# A minibinder on the edge of a head-tail adaptor

Let's begin with the surface our binder covers: an exposed strand and its neighbouring loops on a head-tail adaptor protein from Rhodobacterales. Every structure and binding effect here is computed, and none is measured.

Our target: MSLPRLTHQMILEDPVRTDDGAGGYVTTWQPLGSLFADVKSGTGRQSGDLVATLSKNTVRVIVRAAVVGAPSRPKAGQRFREGQSTFRIDAVAPFDRGAHYLTCFAVEEAVV

Our starting minibinder, 63 residues long: MRRPRLFWVDADARSEAEEEEWLRLGRASGAVRVRRPGPGFLVFEYDASNPEAALRLFNFMDR

The two are predicted to dock like this:
């Protein structure tokens, strides 16, 4: 593929866990901000330890590079939202050696 | 609706001259805040109700 075309608008959301009062947790999703992204299929070979657990609709969400610690930098455990679709982030890695983009390895969640 | 109040545009400058150009363009485009979390890295924050301003800066950066 050529350079990413960041034509999608995604909301980055962070999980918030709250005690339910019964020894468990309720997870809600806090929107942090929006950013531009490219969404590509996750059909390329992954590391072997990731392949065995992949479910349907794996994707790569490509964003512009942000420094570690920046509020706009996606992290594993967060998710992207685009309309009704959500993409849970499993890992984040550089997209290219030039360090202009990050790849977020994610799984599209079913609409429930 | 779970709409955030900010739209981010991240920029990584390769030189001080490019960083200055990004700062000028980001301010002119209507960013409500510009952050510099590290050398050569800028984050432009836009009001989420005006994603077109963010898109204009973003398209210029990726031209």
């Amino acid at each position: 593929m050529s350079l990413p075309r960041l034509t999608h608008q995604m909301i980055l959301e962070d999980p918030v866990r709250t005690d339910d009062g019964a020894g468990g947790y309720v997870t809600t999703w806090q929107p942090l901000g929006s950013l531009f992204a490219d969404v590509k299929s996750g059909t390329g070979r992954q590391s072997g330890d990731l392949v065995a657990t992949l479910s349907k609709n794996t994707v790569r969400v490509i964003v512009r590079a942000a420094v570690v610690g920046a509020p706009s930098r996606p992290k594993a455990g967060q998710r992207f939202r685009e309309g009704q679709s959500t993409f849970r982030i499993d890992a984040v890695a550089p997209f290219d050696r030039g360090a202009h983009y990050l790849t977020c390895f994610a799984v599209e969640e079913a609409v429930v | 609706m779970r709409r955030p109040r900010l739209f981010w545009v991240d920029a990584d400058a390769r030189s001080e001259a490019e960083e200055e150009e990004w700062l000028r363009l980001g301010r002119a485009s209507g960013a409500v805040r510009v952050r510099r979390p590290g050398p050569g890295f800028l984050v432009f924050e836009y009001d989420a109700s005006n994603p077109e301003a963010a898109l204009r800066l973003f398209n210029f950066m990726d031209r």

The binder's first strand pairs with the target's strand at S34, while its second helix lies over the target's F36 and R64. Replacements are always in the binder, and each mutant is made from and compared with the best design so far, the incumbent.

## The first strand and the helix beside it

The F7→H/F58→E mutant shows much poorer predicted binding. Binder F7 had rested on the target's Q9, S34, L35 and F36, and binder F58 on its L6, F36 and R64. Two greasy rings become polar together, and with no reliable complex to inspect, we can't apportion the loss.

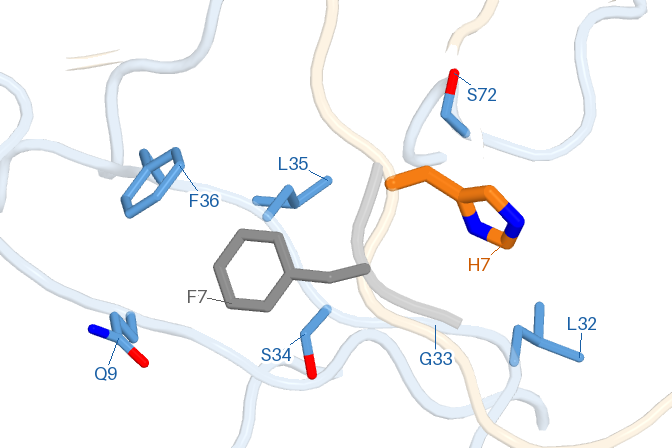
F7→H overlaid on the incumbent's pose near target Q9, S34 and F36, with the old side chain gray, the new one orange and target residues blue. Only one of the repeated predictions is pictured each time, with dashes for its possible hydrogen bonds; the description keeps to bonds found in a majority of the models.

Binding-wise, L6→V/A54→K is predicted to be impaired, and its placement is uncertain. Binder L6 bonded to target S34 through its backbone, which valine could also do. Binder A54 sat against target F36, so a long, charged lysine there is the likelier problem.

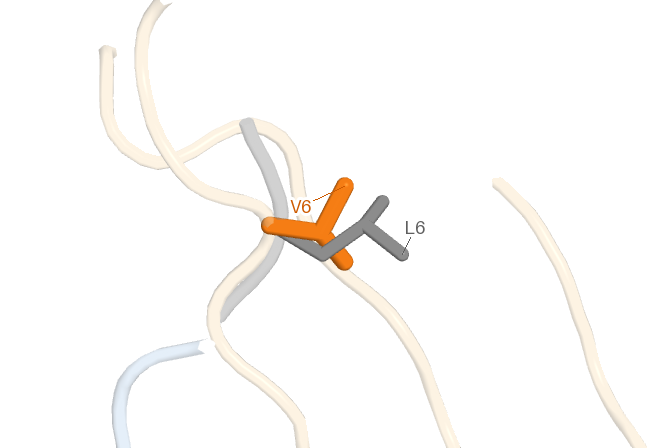
L6→V overlaid on the incumbent's pose, with no target residue near enough to draw.

Introducing F7→N/D12→Y is expected to lower binding sharply, and no dependable pose emerges. Asparagine lacks the broad face that binder F7 laid on the target strand. Tyrosine lacks the charge with which binder D12, also hydrogen-bonded to target H100, formed a salt bridge to R64. Either loss could matter.

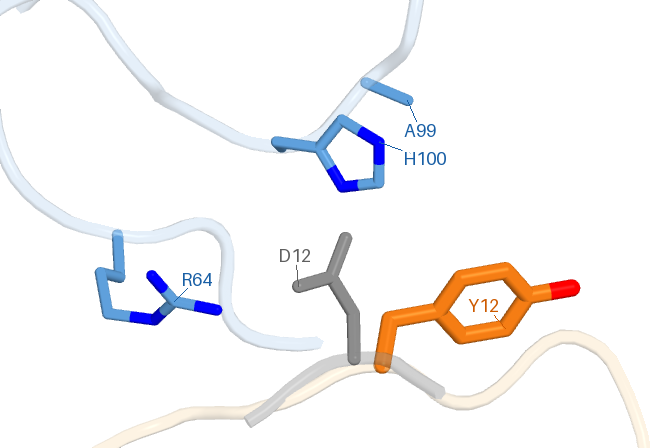
D12→Y overlaid on the incumbent's pose near target R64, A99 and H100.

R2→P/D12→V is predicted to impair binding, in a model too uncertain to read for contacts. Binder R2 only grazed target P31, so suspicion falls on the valine, whose side chain can offer neither a salt bridge to target R64 nor a hydrogen bond to H100.

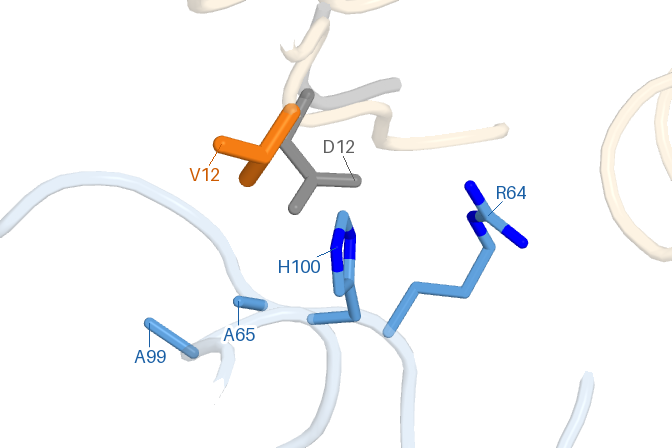
D12→V with target R64, A65, A99 and H100.

The R2→P/M61→L mutant shows better predicted binding and becomes the incumbent. The proline makes no lasting contact, and leucine leans on target R64 as methionine did, so the contacts don't explain the gain. Proline's presence here does strengthen our suspicion of the valine in the previous mutant.

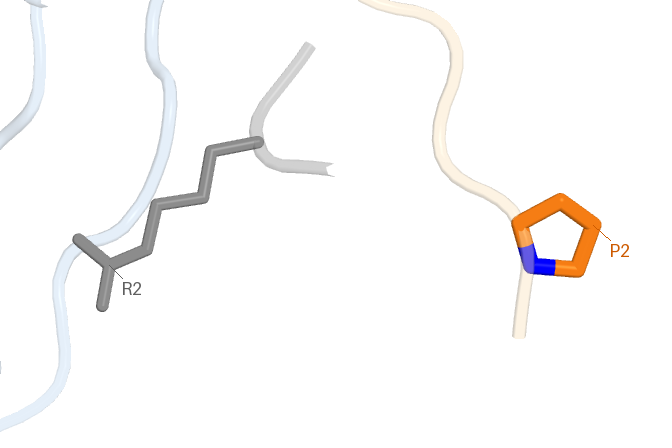
R2→P with the old binder overlaid on the new pose, and no target residue near enough to draw.

## Around target F36

Binding-wise, R3→L/R35→K/A54→L is predicted to be badly impaired, with no trustworthy docking. Binder R3 brushed target P31, R35 lay against P71, and A54 against F36. This is another loss involving a larger residue at 54, which suggests tight space, though the other replacements may contribute.

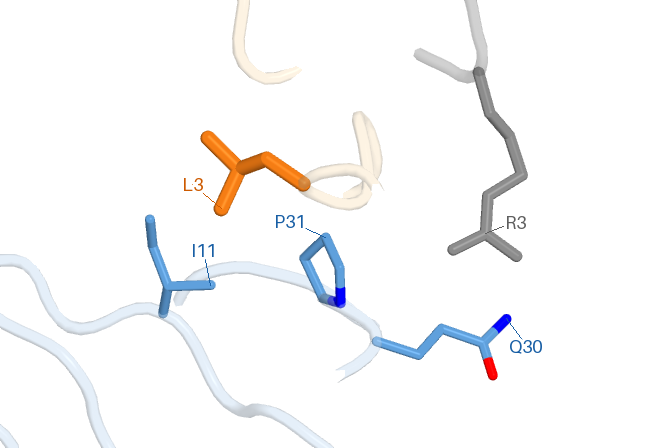
R3→L overlaid on the incumbent's pose near target I11, Q30 and P31.

Introducing F7→L/A31→V is computed to lower binding. Leucine reaches the same target residues as phenylalanine, binder V9 gains contact with target F36, and binder position 31 stays out of the interface. Perhaps a flat ring covers this strand better, though the valine could instead be disturbing the binder's fold.

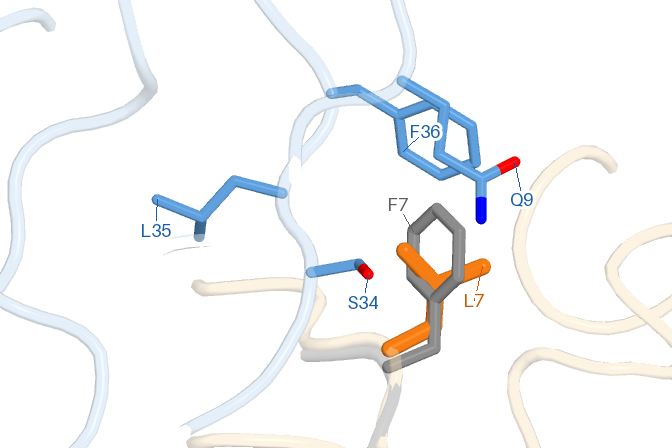
F7→L with target Q9, S34, L35 and F36.

V43→T/L55→R is predicted to improve binding, and we carry both forward. Binder position 43 remains peripheral, near target S72. Arginine keeps leucine's contact with target F36 and adds a hydrogen bond to the backbone of target L6, plausibly because it has both a greasy stem and a polar tip. Binder F41 also picks up target A66.

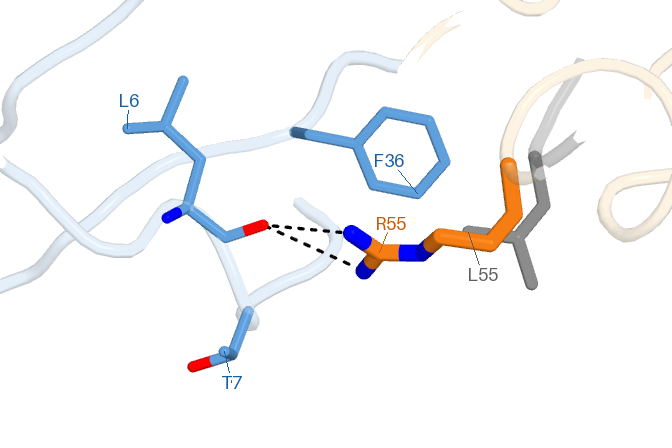
L55→R with target L6, T7 and F36.

## Toward the target's loops

The W8→S/D12→H mutant shows essentially unchanged predicted binding, and the incumbent stays. But the binder has moved. Its W8 had nestled among target L12, L32, G33, P71 and S72, whereas serine merely skims V92 to P94. Histidine leaves target R64 and H100 for A76, G77 and the backbone of D90. A tie in another pose doesn't make tryptophan dispensable at our site.

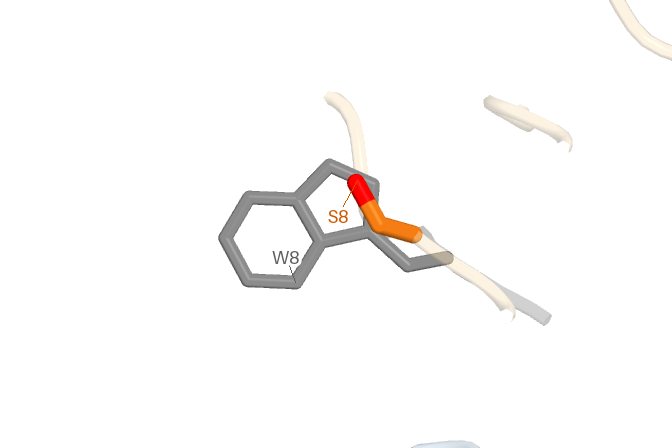
W8→S with the old binder overlaid on the new pose, and no target residue near enough to draw.

Binding-wise, F41→L/R55→K is predicted to be severely impaired, and the binder finds no convincing position. Both replacements look conservative. Yet leucine offers less surface than the ring that covered target A65 to V67, and the shorter lysine may miss arginine's bond to the backbone of target L6.

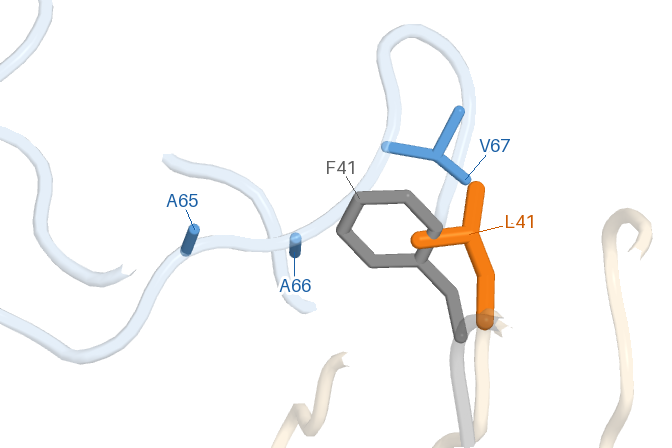
F41→L overlaid on the incumbent's pose near target A65, A66 and V67.

Introducing G38→I/D62→E is expected to lower binding greatly, leaving the pose unresolved. Binder D62 paired with target R64 and hydrogen-bonded to Y101, and glutamate carries that charge further out. Binder G38 sat in a loop just touching target V67, where branched isoleucine might strain the backbone. We can't separate the two.

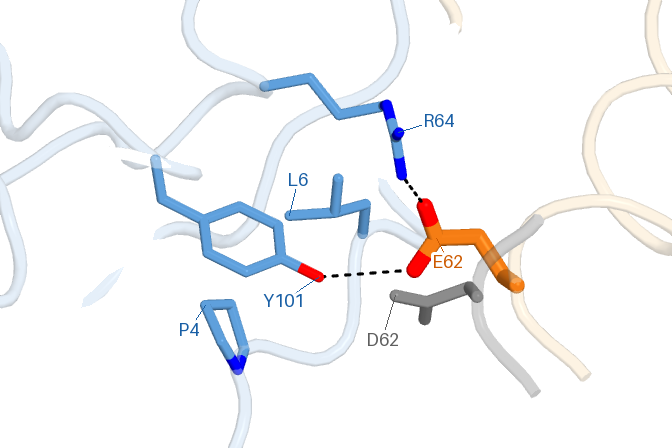
D62→E with target P4, L6, R64 and Y101.

D10→N/F58→D is predicted to improve binding by a wide margin, giving us a new incumbent. Binder D58 gives up phenylalanine's contact with target L6 but still touches F36, and gains a salt bridge and a backbone hydrogen bond to R64. Binder N10 trades its backbone bond to target R64 for packing, and now bonds to both the side chain and backbone of S72.

Meanwhile binder D12 loses its salt bridge, so target R64 has effectively changed partners. An acid can evidently suit position 58, which suggests the earlier F7→H/F58→E loss came from the histidine or from glutamate's extra length.

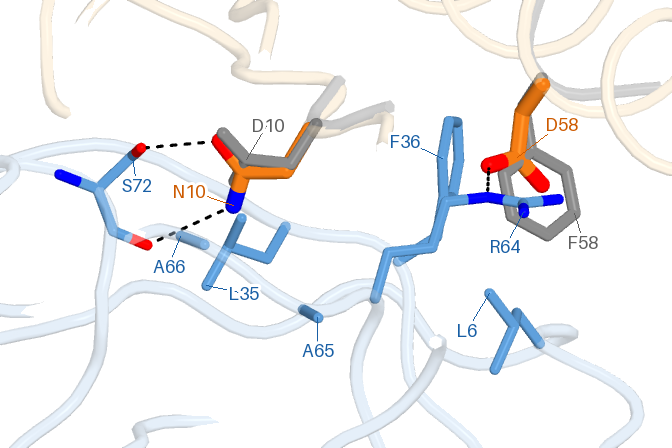
D10→N/F58→D with target F36, R64, A66 and S72.

## Along the paired strands

The W8→F/P37→D mutant shows far poorer predicted binding. Phenylalanine reaches tryptophan's target neighbours and even adds a backbone bond to L32, but the pose shifts. Aspartate abandons proline's contact with target V67 and A70. A smaller ring and a charge beside a hydrophobic patch are both plausible causes.

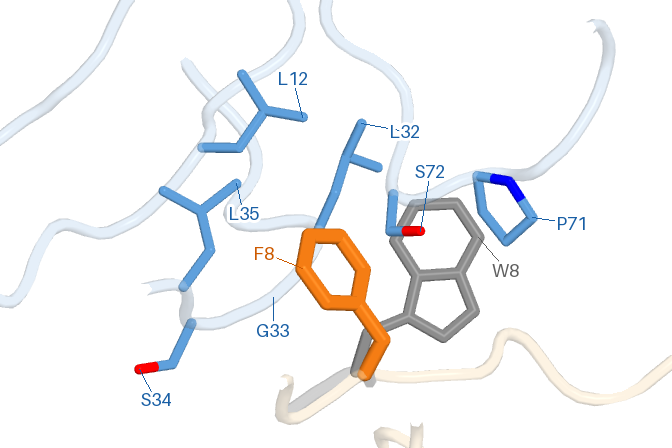
W8→F with the old binder overlaid on the new pose, near target L12, L32, P71 and S72.

Binding-wise, L6→M/F7→Y is predicted to be heavily impaired. Methionine keeps the backbone bond to target S34. Tyrosine gains a hydrogen bond to target Q9 but loses L35 and F36, and binder W8, N10 and F41 slip off target L12, R64 and A65 respectively. The new bond seems a poor trade for that packing.

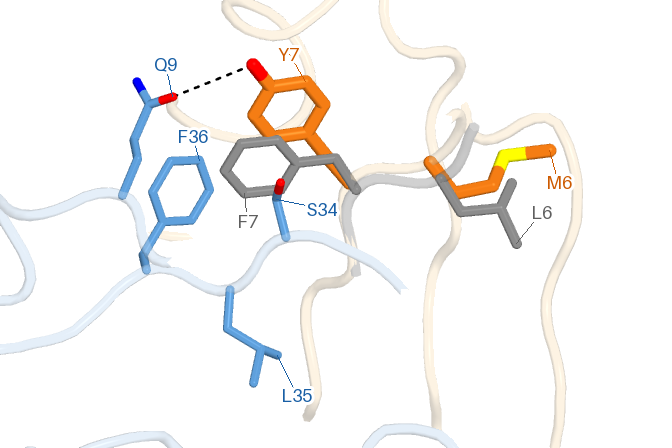
L6→M/F7→Y with target Q9, S34, L35 and F36.

Introducing L6→V/D12→V/G38→A is expected to raise binding, and this mutant takes over. Binder V6 preserves the backbone bond to target S34, A38 grazes V67, and V12 swaps a hydrogen bond to H100 for packing against H100 and A65, while binder F41 lets go of A65.

We saw both valines in losing mutants. D12→V may be affordable now because that aspartate no longer bridges to target R64, and tolerance of V6 points back at A54→K as the earlier liability.

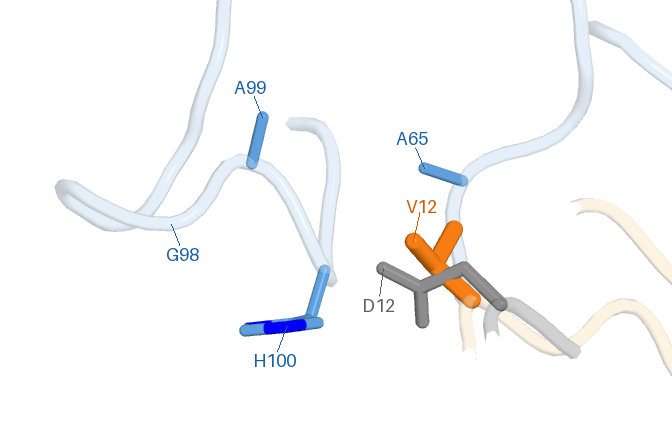
D12→V with target A65, G98, A99 and H100.

V6→Y/W8→L/F41→W is predicted to impair binding drastically, and no credible complex forms in the model. Binder V6 and W8 both made backbone bonds to target S34. Leucine may underfill tryptophan's place by target L12 and P71, while a bulkier ring at 41 may crowd target A66 and V67.

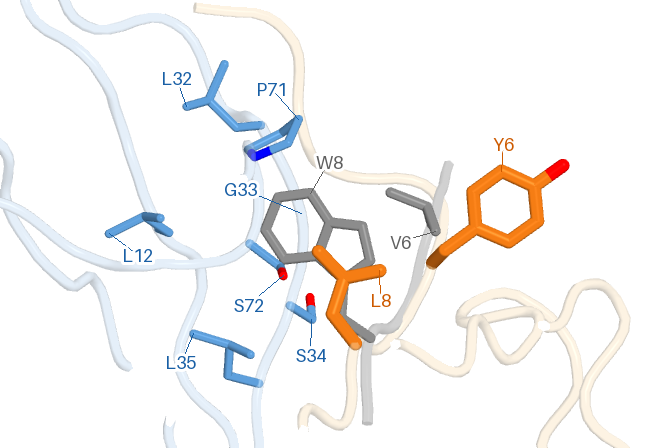
V6→Y and W8→L overlaid on the incumbent's pose near target L12, S34, P71 and S72.

The F7→A/V9→Q mutant shows much poorer predicted binding. Of phenylalanine's broad footprint, alanine keeps only a glancing touch on target S34. Glutamine skims target F36 and R64 where valine had packed on F36, and binder D58 loses F36 too. Uncovering that ring is a likely cost.

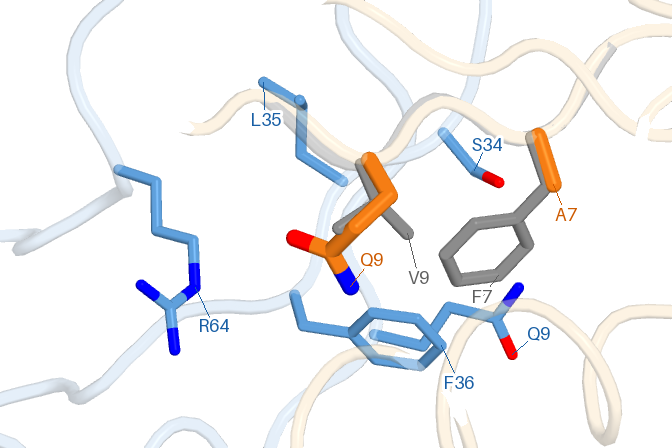
F7→A/V9→Q with target Q9, S34, F36 and R64.

## The whole interface

Our best design carries R2→P/L6→V/D10→N/D12→V/G38→A/V43→T/L55→R/F58→D/M61→L. Its interface is modelled with confidence, and its predicted binding is far better than the start's.

Its sequence: MPRPRVFWVNAVARSEAEEEEWLRLGRASGAVRVRRPAPGFLTFEYDASNPEAARRLDNFLDR

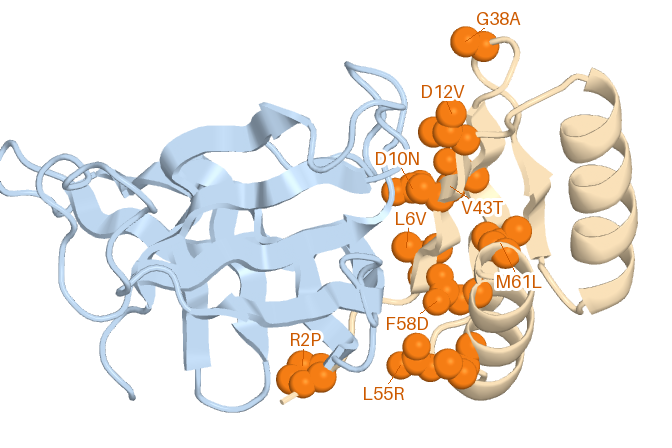
The final complex, target pale blue and binder pale orange, with side chains that differ from the start as orange spheres.

So what does this target want? Replacements always came in groups, so individual preferences are inferences. The predictions favor a strand paired with target S34, with phenylalanine at binder position 7 and tryptophan at 8. Around target F36 they favor valine at 9, a small alanine at 54, and arginine at 55 reaching the backbone of target L6.

For target R64, they favor aspartates at binder positions 58 and 62, with leucine at 61. With that arrangement in place, valine at 12 can lie against target H100. Asparagine at 10 suits target S72, and proline at 37 and phenylalanine at 41 cover the loop around target V67.

The predictions argue against replacing the binder's rings at 7, 8 and 41, enlarging 54, or taking an acid away from target R64 without supplying another. Even lysine for arginine at 55 and glutamate for aspartate at 62 deserve caution, since reach appears to matter here as well as charge.